Mutating an antibody Fv against a Mucoromycotina protein-tyrosine phosphatase

The target is a protein-tyrosine phosphatase from Mucoromycotina, possibly a single domain of it: MPGLPPLIPPFRFAAVEDNVFRGGFPKLRNLRFIKRLHLKTLLSLTPDPLPEEIQQFCNEQDITMIHLKVDKMKEDNIPLTYTRTIVAIQTIIDPTNLPIYIHCLDGSDVIGLVVGCLRKLEMWNTSSAMGEYLR

The starting Fv, with VH and VL each numbered sequentially: VH: EVQLVESGGGLVQPGGSLRLSCAASGFTLDDYAIHWVRQATGKGLEWVSGIYHDGNTYYPDSVKGRFTISRENAKNSLYLQMNSLRAGDTAVYYCARDLRPYAQIPSGLAVWGQGTTVTVSS VL: DIQMTQSPSTLSASVGDRVTITCRASQSSTNSLAWYQQKPGKAPKLLIYKASTLQSGVPSRFSGSGSGTEFTLTISSLQPDDFATYYCKQGRTHVTFGQGTKVEIK

Structure prediction before any mutation:
């Protein structure tokens, strides 16, 4: 059966954990792949919101789009504020937002920081002493 | 509690100007899309402006160029500057907040104020 | 701009009736499609968002259905508190309301 082009994941796509995915900016060529994730939420950590053609896809698939504006990366500095990192983490840990795809422009530094912070928070919450202290 | 309170309505002559205010409490206004929606007596709802968390503003053609939405984060307040007012601008004006913070597309206007009345008459 | 056509404009019904209101959009609107209830002298109240998700505190007799360009609000068993005007709404950067449906006592 000649036919369907291969599914193309977004640049640097990876699963972080069950129902949590990460990668680069989604393109039209990625949409068949993204559809198979059955996303509830697409979280953008980018200078600009998703373009109209991606918005149309999200509307059709009932995907909630959340945009946390993050300025373009400058040399040696990740342009993600503490407040924006907390909002991203809160979005990811809320099970009503899952499955979620979190992305920046290239799928690297900004997303790596967010995932790193998530991992540290998960380690803290498993510690009884730190759990009490955070309360 | 989450609350929006409009003020600044009144009687104004055609061609005049008026500034509406909307004070937000119980949430950070800057995190949400906020809108002005108006309703003339006996008529339906009409959207007249929106400002998104990223600061982008939007208007329908009926008010574009005459109305300006803005916000003052220090006061957690939203404004609508209305210039070149016409009889057709007579309405109750509501401010309304979107359901979700940081939403790129509004899901639904979950929080409404009680409205402030603007009357444009000679 | 996306156009919204809501029908009927007026609907007469009795307590206990099943009531259905239809909204059509000129473009696909599922993710931004919401339903509002408004009583005289009051601000609108959000009932349903994303076409079918019930807002917190709204009675379960209200339901939304549809996708793409055609949407329906249903009240399964009309109560005295439900006599009001109902609006659909859609929007991305620009917001559009339907013209409204007044539900009156028969």
């Amino acid at each position: 059966m000649p036919g369907l082009p291969p599914l193309i994941p977004p640049f640097r796509f990876a699963a972080v954990e069950d129902n949590v995915f990460r990668g680069g900016f989604p393109k039209l060529r990625n949409l068949r792949f993204i559809k198979r994730l059955h996303l509830k939420t697409l979280l953008s950590l980018t200078p600009d919101p998703l373009p109209e053609e991606i918005q149309q896809f999200c509307n059709e698939q009932d995907i909630t789009m959340i945009h946390l504006k993050v300025d373009k990366m400058k040399e040696d500095n990740i342009p993600l504020t503490y407040t924006r990192t907390i909002v991203a983490i809160q979005t990811i840990i809320d099970p009503t937002n899952l499955p979620i795809y979190i992305h920046c422009l290239d799928g690297s530094d900004v997303i790596g920081l967010v995932v790193g912070c998530l991992r540290k928070l998960e380690m803290w919450n498993t510690s009884s002493a730190m759990g009490e202290y955070l309360r | 509690e989450v609350q929006l309170v409009e003020s600044g309505g009144g009687l104004v002559q055609p061609g005049g100007s008026l500034r509406l205010s909307c004070a937000a409490s119980g949430f950070t206004l800057d995190d949400y899309a906020i809108h002005w929606v108006r309703q003339a007596t006996g008529k339906g709802l009409e959207w007249v402006s929106g400002i998104y968390h990223d600061g982008n503003t939007y208007y329908p053609d009926s008010v574009k160029g005459r109305f300006t939405i803005s916000r003052e984060n220090a006061k957690n307040s939203l404004y609508l500057q209305m210039n070149s007012l016409r009889a057709g601008d007579t309405a109750v004006y509501y401010c309304a907040r979107d359901l979700r913070p940081y939403a790129q597309i509004p899901s639904g206007l979950a929080v409404w104020g009680q409205g402030t009345t603007v009357t444009v008459s000679s | 701009d996306i156009q919204m056509t809501q029908s009927p404009s007026t609907l007469s019904a009795s307590v206990g009736d099943r009531v259905t209101i239809t909204c059509r959009a000129s473009q696909s609107s599922t993710n931004s499609l919401a339903w509002y209830q408004q009583k005289p002298g009051k601000a609108p109240k959000l009932l349903i968002y994303k076409a079918s998700t019930l807002q917190s505190g709204v009675p379960s007799r209200f339901s939304g259905s549809g996708s793409g360009t055609e949407f329906t609000l249903t009240i399964s068993s009309l109560q005295p508190d439900d006599f009001a005007t109902y609006y659909c709404k859609q929007g991305r950067t620009h917001v559009t309301f339907g013209q409204g449906t007044k539900v009156e006592i028969k």

All structures and binding effects described here are computed predictions, and none has been measured.

1. Is the mutant VH H53→M/VH I105→S/VL N31→L predicted to enhance affinity, reduce it or leave it unchanged? To reduce it. In the starting design, VH H53 in CDR-H2 hydrogen-bonds to the backbone of target H67, VH I105 in CDR-H3 rests against target Q55 and M65, and VL N31 in CDR-L1 touches target N59. The mutant cannot be placed reliably on the target. Methionine is a poor substitute for a hydrogen-bonding ring and serine offers less packing surface, but no single mutation can be blamed. The starting design remains the template, the best so far, from which the next mutant is made.

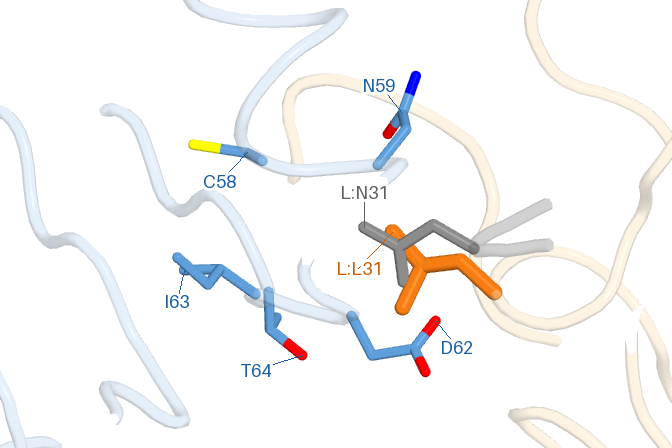
VL N31→L near target N59, D62 and T64, with the old side chain in gray, the new one in orange and target residues in blue. Only one of the repeated predictions is pictured each time, with dashes for its possible hydrogen bonds; only those that persist from model to model count as bonds in the text.

2. Would ordering VH Q104→L/VH I105→V/VL R92→D be expected to give you a better binder? No, a worse one. VH Q104 in CDR-H3 lies against target P49, L50 and M65, with hydrogen bonds to the backbones of the last two. Leucine lacks its side-chain amide, valine shortens the VH side chain facing target Q55 and M65, and aspartate reverses the charge of VL R92 in CDR-L3, which only grazes target Q55. With no dependable model of the complex, the cause stays open, and the template stands.

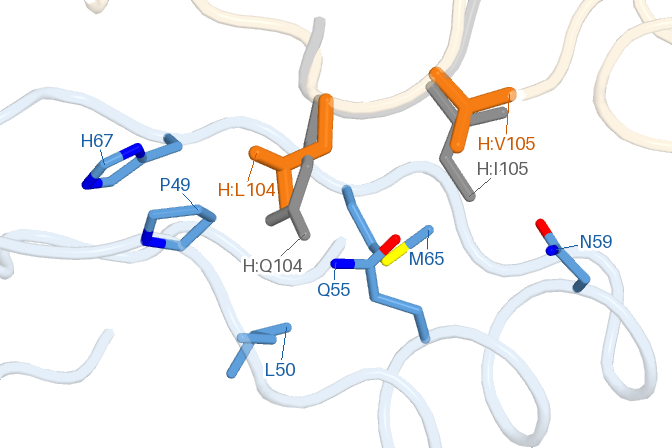
VH Q104→L/VH I105→V beside target P49, L50, Q55 and M65.

3. How would you describe the predicted impact of VH N56→K/VH I105→N/VH A110→D on binding? Strongly positive. VH 56 in CDR-H2 had no lasting contact, and as lysine it forms a salt bridge with target E52. Where isoleucine only packed, VH N105 hydrogen-bonds to target N59 and the backbones of I63 and M65, while lying against T64 and M65. An amide can both donate and accept hydrogen bonds, which suits exposed backbone. VH D110 makes no steady contact.

The Fv also shifts: VH Q104 leaves target P49 and L50, VH R100 reaches target I66, and VL T30 and N31 bond to target D62 and K40 respectively. The gain belongs to the mutations as a set, and all three enter the template.

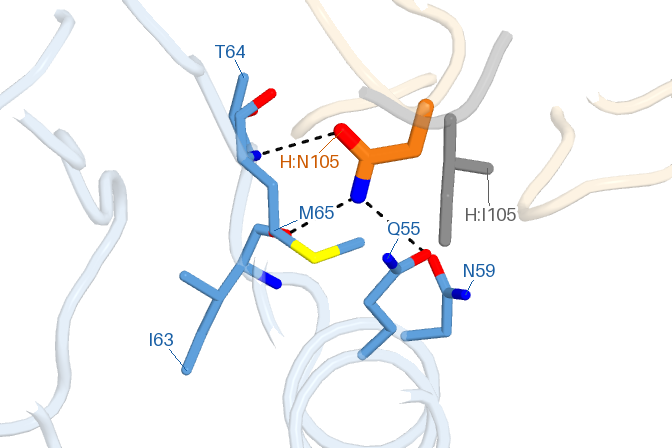
VH I105→N among target Q55, N59, I63, T64 and M65.

4. Does VH K56→R/VH N105→L/VL S28→R strengthen or weaken the modelled complex? It weakens it greatly. No credible binding arrangement emerges. Arginine keeps the positive charge at VH 56, and VL S28 in CDR-L1 only brushed target D62. The likeliest culprit is therefore leucine, whose side chain cannot make the hydrogen bonds of VH N105, although this mutant does not isolate it. The template is kept.

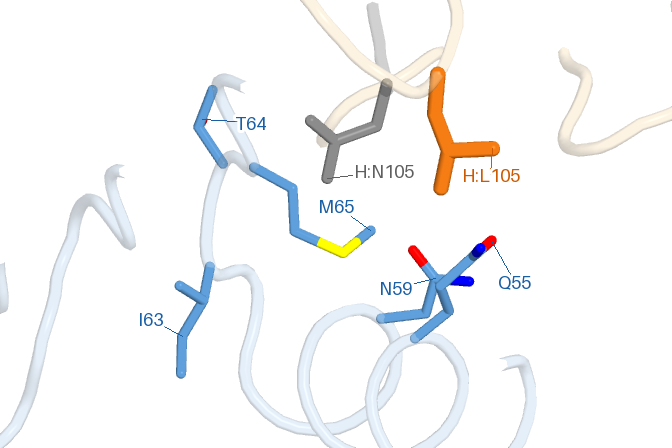
VH N105→L with target N59, I63, T64 and M65.

5. Where would you place VH N105→T on predicted affinity: enhancing, reducing or neutral? Sharply reducing. Threonine still bonds to the backbone of target M65, but loses the bonds to N59 and I63 and the packing on T64 and M65. Polarity alone is evidently not enough, probably because a short, branched side chain cannot span the partners that the amide reaches. Asparagine stays.

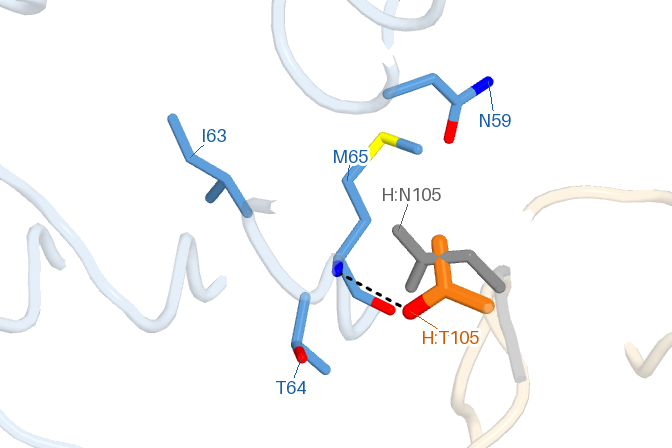
VH N105→T facing target N59, I63, T64 and M65.

6. Should you expect a better binder from VH Y102→N? No, a far worse one. This CDR-H3 tyrosine makes a backbone-to-backbone hydrogen bond with target H67 and packs against target L68 and V87. With asparagine, the Fv finds no convincing position. A small polar group presumably cannot cover that hydrophobic patch as an aromatic ring does, and tyrosine is retained.

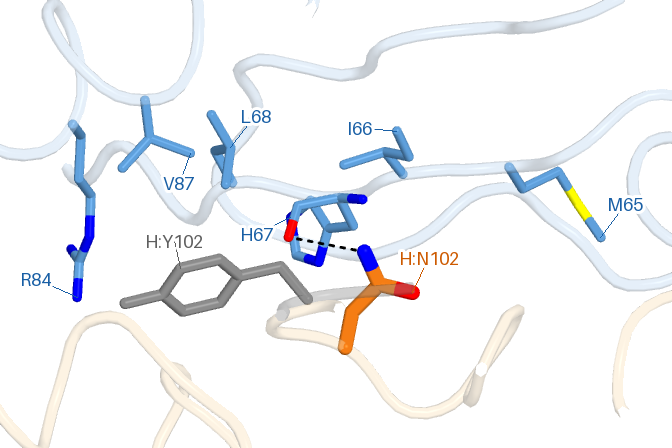
VH Y102→N near target H67, L68, R84 and V87.

7. What effect on binding would you predict for VH R100→K/VH A103→V/VH S107→F/VL R92→I? A negligible one, most likely. In CDR-H3, VH R100 packed on target T64 and I66 and bonded to N97, whereas lysine holds no steady contact. VH V103 and F107 both pack on target T64, replacing residues that hardly met the target. VL I92 still touches target N59 but loses arginine's bond to its backbone. Elsewhere, VH D54 meets target P49, while VL N31 and K50 lose bonds to target K40, T96 and N97. New packing may offset the lost hydrogen bonds, and the template is unchanged.

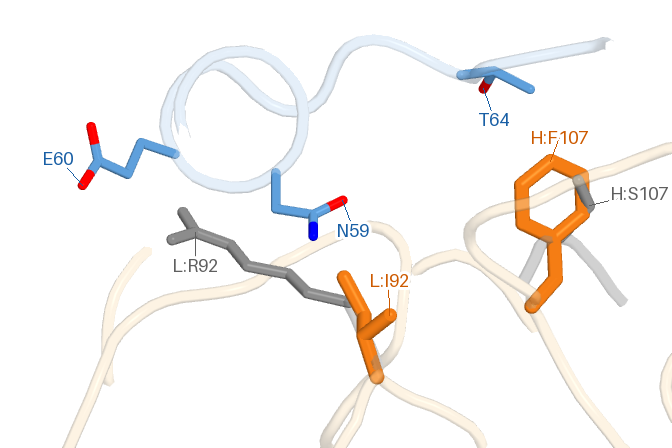
VL R92→I/VH S107→F near target N59, E60 and T64.

8. Is VH K56→N/VH N105→M/VH S107→H/VL S29→R predicted to strengthen or weaken the complex? To weaken it severely. The mutant has no trustworthy fit to the target. It removes both the VH charge that paired with target E52 and the VH amide that bonded to target N59, I63 and M65, either of which could matter. The two serines only skimmed target T64 and D62, though bulkier replacements might crowd them. None of these mutations is kept.

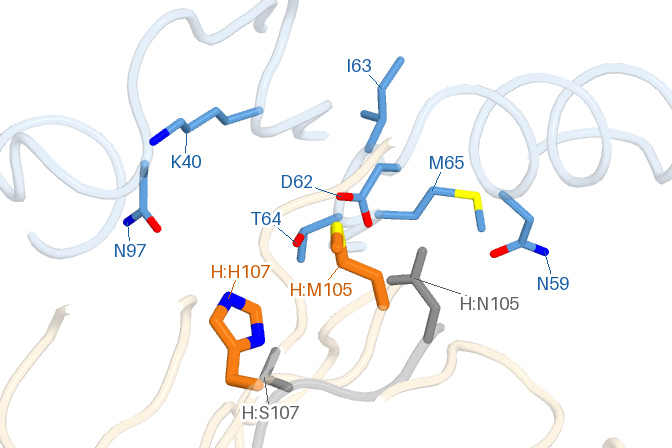
VH N105→M/VH S107→H, overlaid on the template's pose, near target N59, D62, T64 and M65.

9. Would you class VH R100→I as enhancing, reducing or neutral for predicted affinity? Enhancing. Isoleucine keeps the packing on target I66 but gives up arginine's contact with T64 and its bond to N97. VL K50 in CDR-L2 also loses its bond to target T96. These losses do not explain a gain. One possibility is that an uncharged side chain is easier to bury beside the hydrophobic I66. VH I100 joins the template.

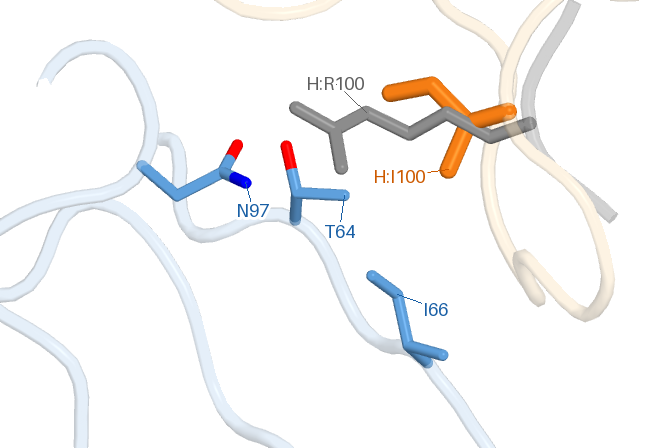
VH R100→I beside target T64, I66 and N97.

10. Would VH I34→M/VH N105→D/VL T53→V/VL T93→N give you a better binder, going by the prediction? No, a much worse one. VH 34, VL 53 and VL 93 make no steady target contact before or after. VH D105 loses asparagine's hydrogen bonds and only grazes target N59 and M65, a likely cause of the drop. Aspartate has nearly the same shape, but it is charged and cannot donate a hydrogen bond to a backbone carbonyl. New contacts from VL N31 and K50 to target I63 and T64 do not rescue the mutant, and the template stays.

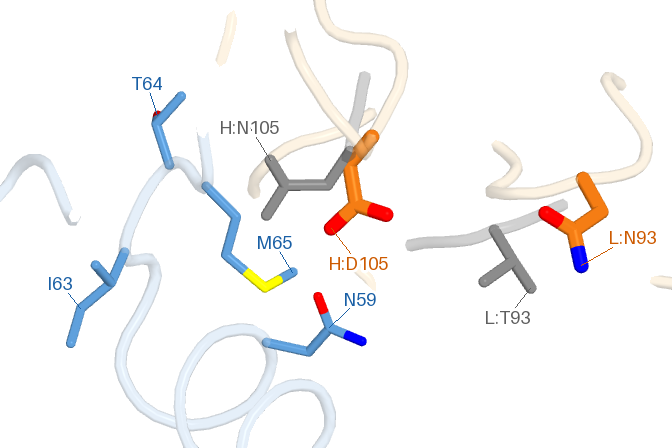
VH N105→D/VL T93→N with target N59, I63, T64 and M65.

11. How is VH Y102→G/VL S28→R/VL R92→D likely to affect binding? Very negatively, by the prediction. VH G102 keeps the backbone bond with target H67 but has no side chain to cover L68 and V87. VL R28 turns a hydrogen bond with target D62 into a salt bridge, while VL D92 nearly loses touch with target N59. VH D31, H53 and Q104 gain contacts with target R84, H67 and P49, and VL T30 and N31 lose bonds to target D62 and T64. Given mutant 6, the missing ring is the main suspect. The template is kept.

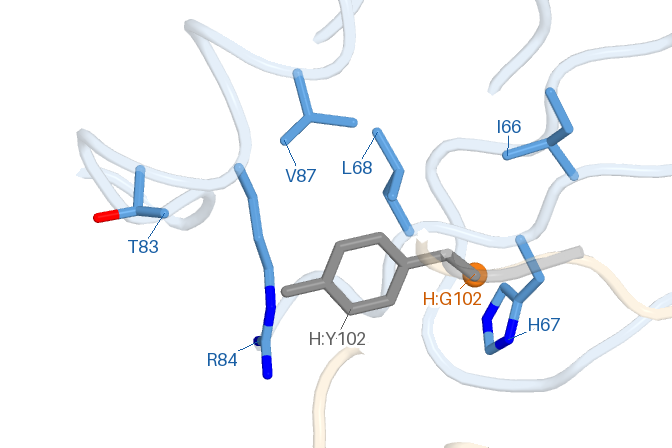
VH Y102→G near target H67, L68, R84 and V87.

12. Does VH A33→G strengthen or weaken the predicted complex? It does neither. This CDR-H1 position has no steady contact with the target as alanine or glycine, so losing the methyl group probably costs little. The template keeps alanine.

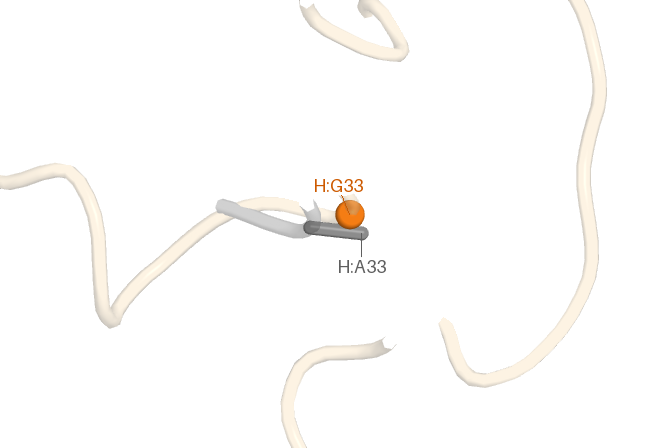
VH A33→G, with no target residue near enough to draw.

13. Is VH N105→H computed to be affinity-enhancing, affinity-reducing or neutral? Strongly affinity-reducing. Histidine preserves the packing on target T64 and M65 and the bond to the M65 backbone, but loses the bonds to N59 and I63. Threonine lost the same bonds, which suggests that asparagine's exact geometry matters here. It remains in the template.

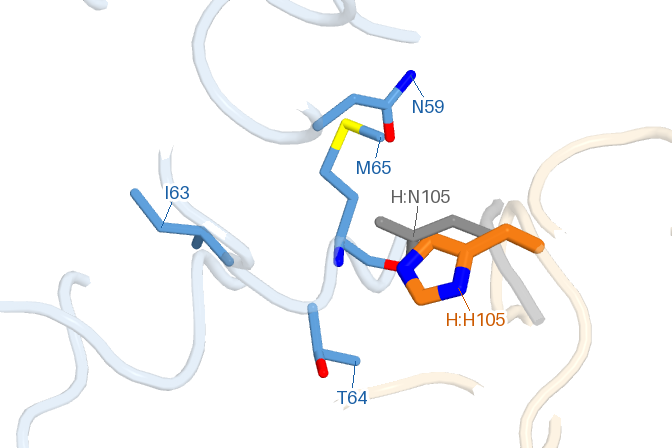
VH N105→H among target N59, I63, T64 and M65.

14. If you ordered VH D54→E/VH P106→S/VL T53→V/VL V95→I, should you expect a better binder? Yes, a better one. VH D54 in CDR-H2 only brushed target P49, whereas the longer glutamate packs on P49 and H67 and hydrogen-bonds to H67. VL V53 in CDR-L2 now rests on target T96, and VH S106 and VL I95 make no steady contact. VL K50 regains its bond to target T96, and VL R92 adds a salt bridge and a hydrogen bond to target D62. Glutamate's reach plausibly helps, but the credit cannot be divided. All four mutations are carried forward.

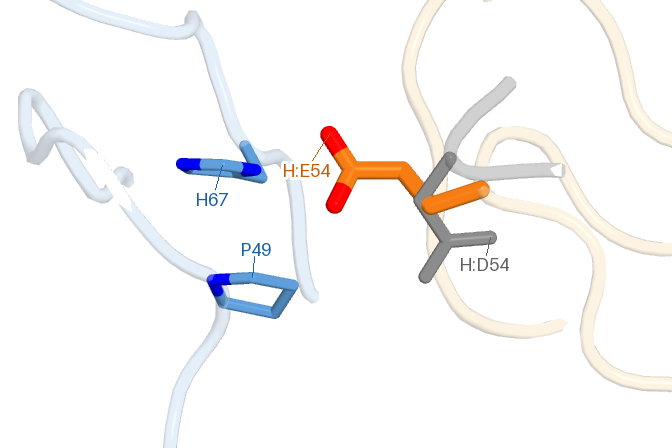
VH D54→E beside target P49 and H67.

15. What is the predicted impact of VH I100→Y on binding? Negligible, most likely. Tyrosine trades packing on target I66 for packing on T64 and a hydrogen bond to N97, and VL K50 gains a bond to the backbone of target T96. Since both isoleucine and tyrosine serve, the gain over arginine may owe more to losing the charge than to any particular contact. Isoleucine stays.

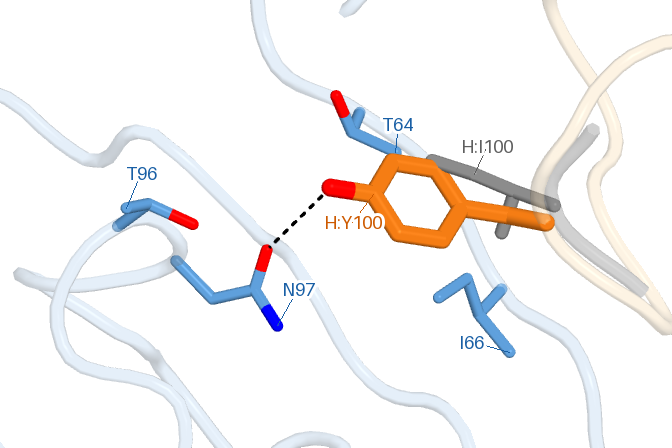
VH I100→Y with target T64, I66, T96 and N97.

16. Does VH E54→D/VH K56→R/VL S29→T/VL R92→I make the modelled complex stronger or weaker? Weaker. The shorter VH D54 loses target P49 and H67. VL I92 keeps its packing on target N59 but gives up all of arginine's contacts with D62 and T64. VH R56 preserves the salt bridge with target E52 and adds a bond to Q55, while VL 29 still only skims target D62. The losses at VH 54 and VL 92 are the probable causes. VL R92→I was tolerated in mutant 7, but arginine had not yet engaged target D62. The template stands.

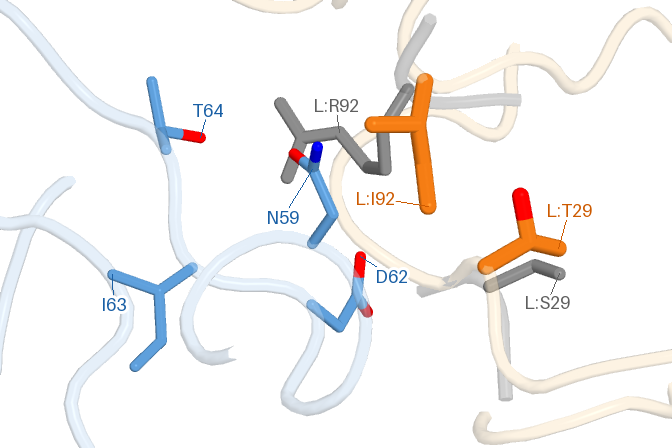
VL R92→I/VL S29→T near target N59, D62 and T64.

17. Would you classify VH E54→D/VH K56→N/VH N105→T as raising, lowering or preserving predicted affinity? Lowering it. VH D54 drops target P49 and H67, VH N56 drops the salt bridge with target E52, and VH T105 only grazes target N59, T64 and M65. VH Q104 also leaves target H67, and VL R92 loses hydrogen bonds to target D62 and T64. New contacts from VH P101 and Y102 to target V87 and R84, and from VL S29 to target D62, apparently fail to compensate. The template is unchanged.

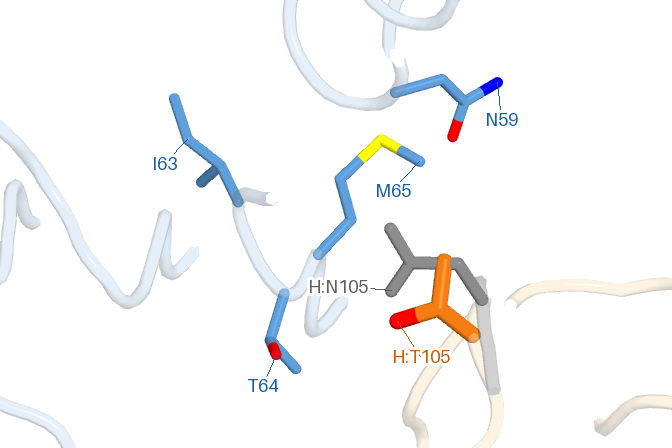
VH N105→T beside target N59, I63, T64 and M65.

The best design overall is mutant 14, which carries VH D54→E/N56→K/R100→I/I105→N/P106→S/A110→D and VL T53→V/V95→I. It is predicted to bind far better than the starting design, and its interface is modelled with confidence.

Its sequence is: VH: EVQLVESGGGLVQPGGSLRLSCAASGFTLDDYAIHWVRQATGKGLEWVSGIYHEGKTYYPDSVKGRFTISRENAKNSLYLQMNSLRAGDTAVYYCARDLIPYAQNSSGLDVWGQGTTVTVSS VL: DIQMTQSPSTLSASVGDRVTITCRASQSSTNSLAWYQQKPGKAPKLLIYKASVLQSGVPSRFSGSGSGTEFTLTISSLQPDDFATYYCKQGRTHITFGQGTKVEIK

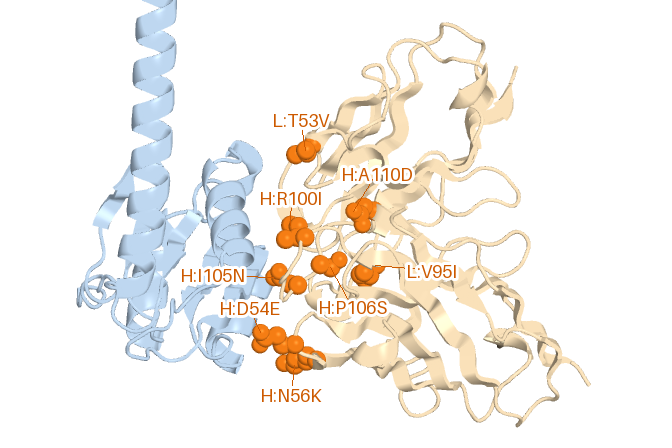
The whole final complex, with the target in pale blue, the binder in pale orange and side chains that differ from the start as orange spheres.

The predictions favor a binder whose CDR-H3 runs along the target strand from T64 to L68, with VH Y102 and Q104 pairing backbone to backbone with target H67 and M65. The clearest side-chain preferences are asparagine at VH 105, bonding to target N59, I63 and M65, and tyrosine at VH 102, covering target L68 and V87. At VH 100, uncharged isoleucine or tyrosine is favored over arginine.

Around that core, the evidence comes from combined mutations and is less certain. It favors the long acidic side chain of glutamate at VH 54 for target H67, a positive charge at VH 56 for target E52, and arginine at VL 92 for target D62. VL T30 and N31 also hold target D62, while VL K50 bonds to target T96 and N97 and VL V53 packs on T96.

The predictions argue against replacing VH N105, even with another polar residue, and against shrinking VH Y102. Shortening VH E54 and removing the charge at VH 56 or VL 92 also look risky. A new salt bridge at the rim is not expected to make up for damage to the CDR-H3 core.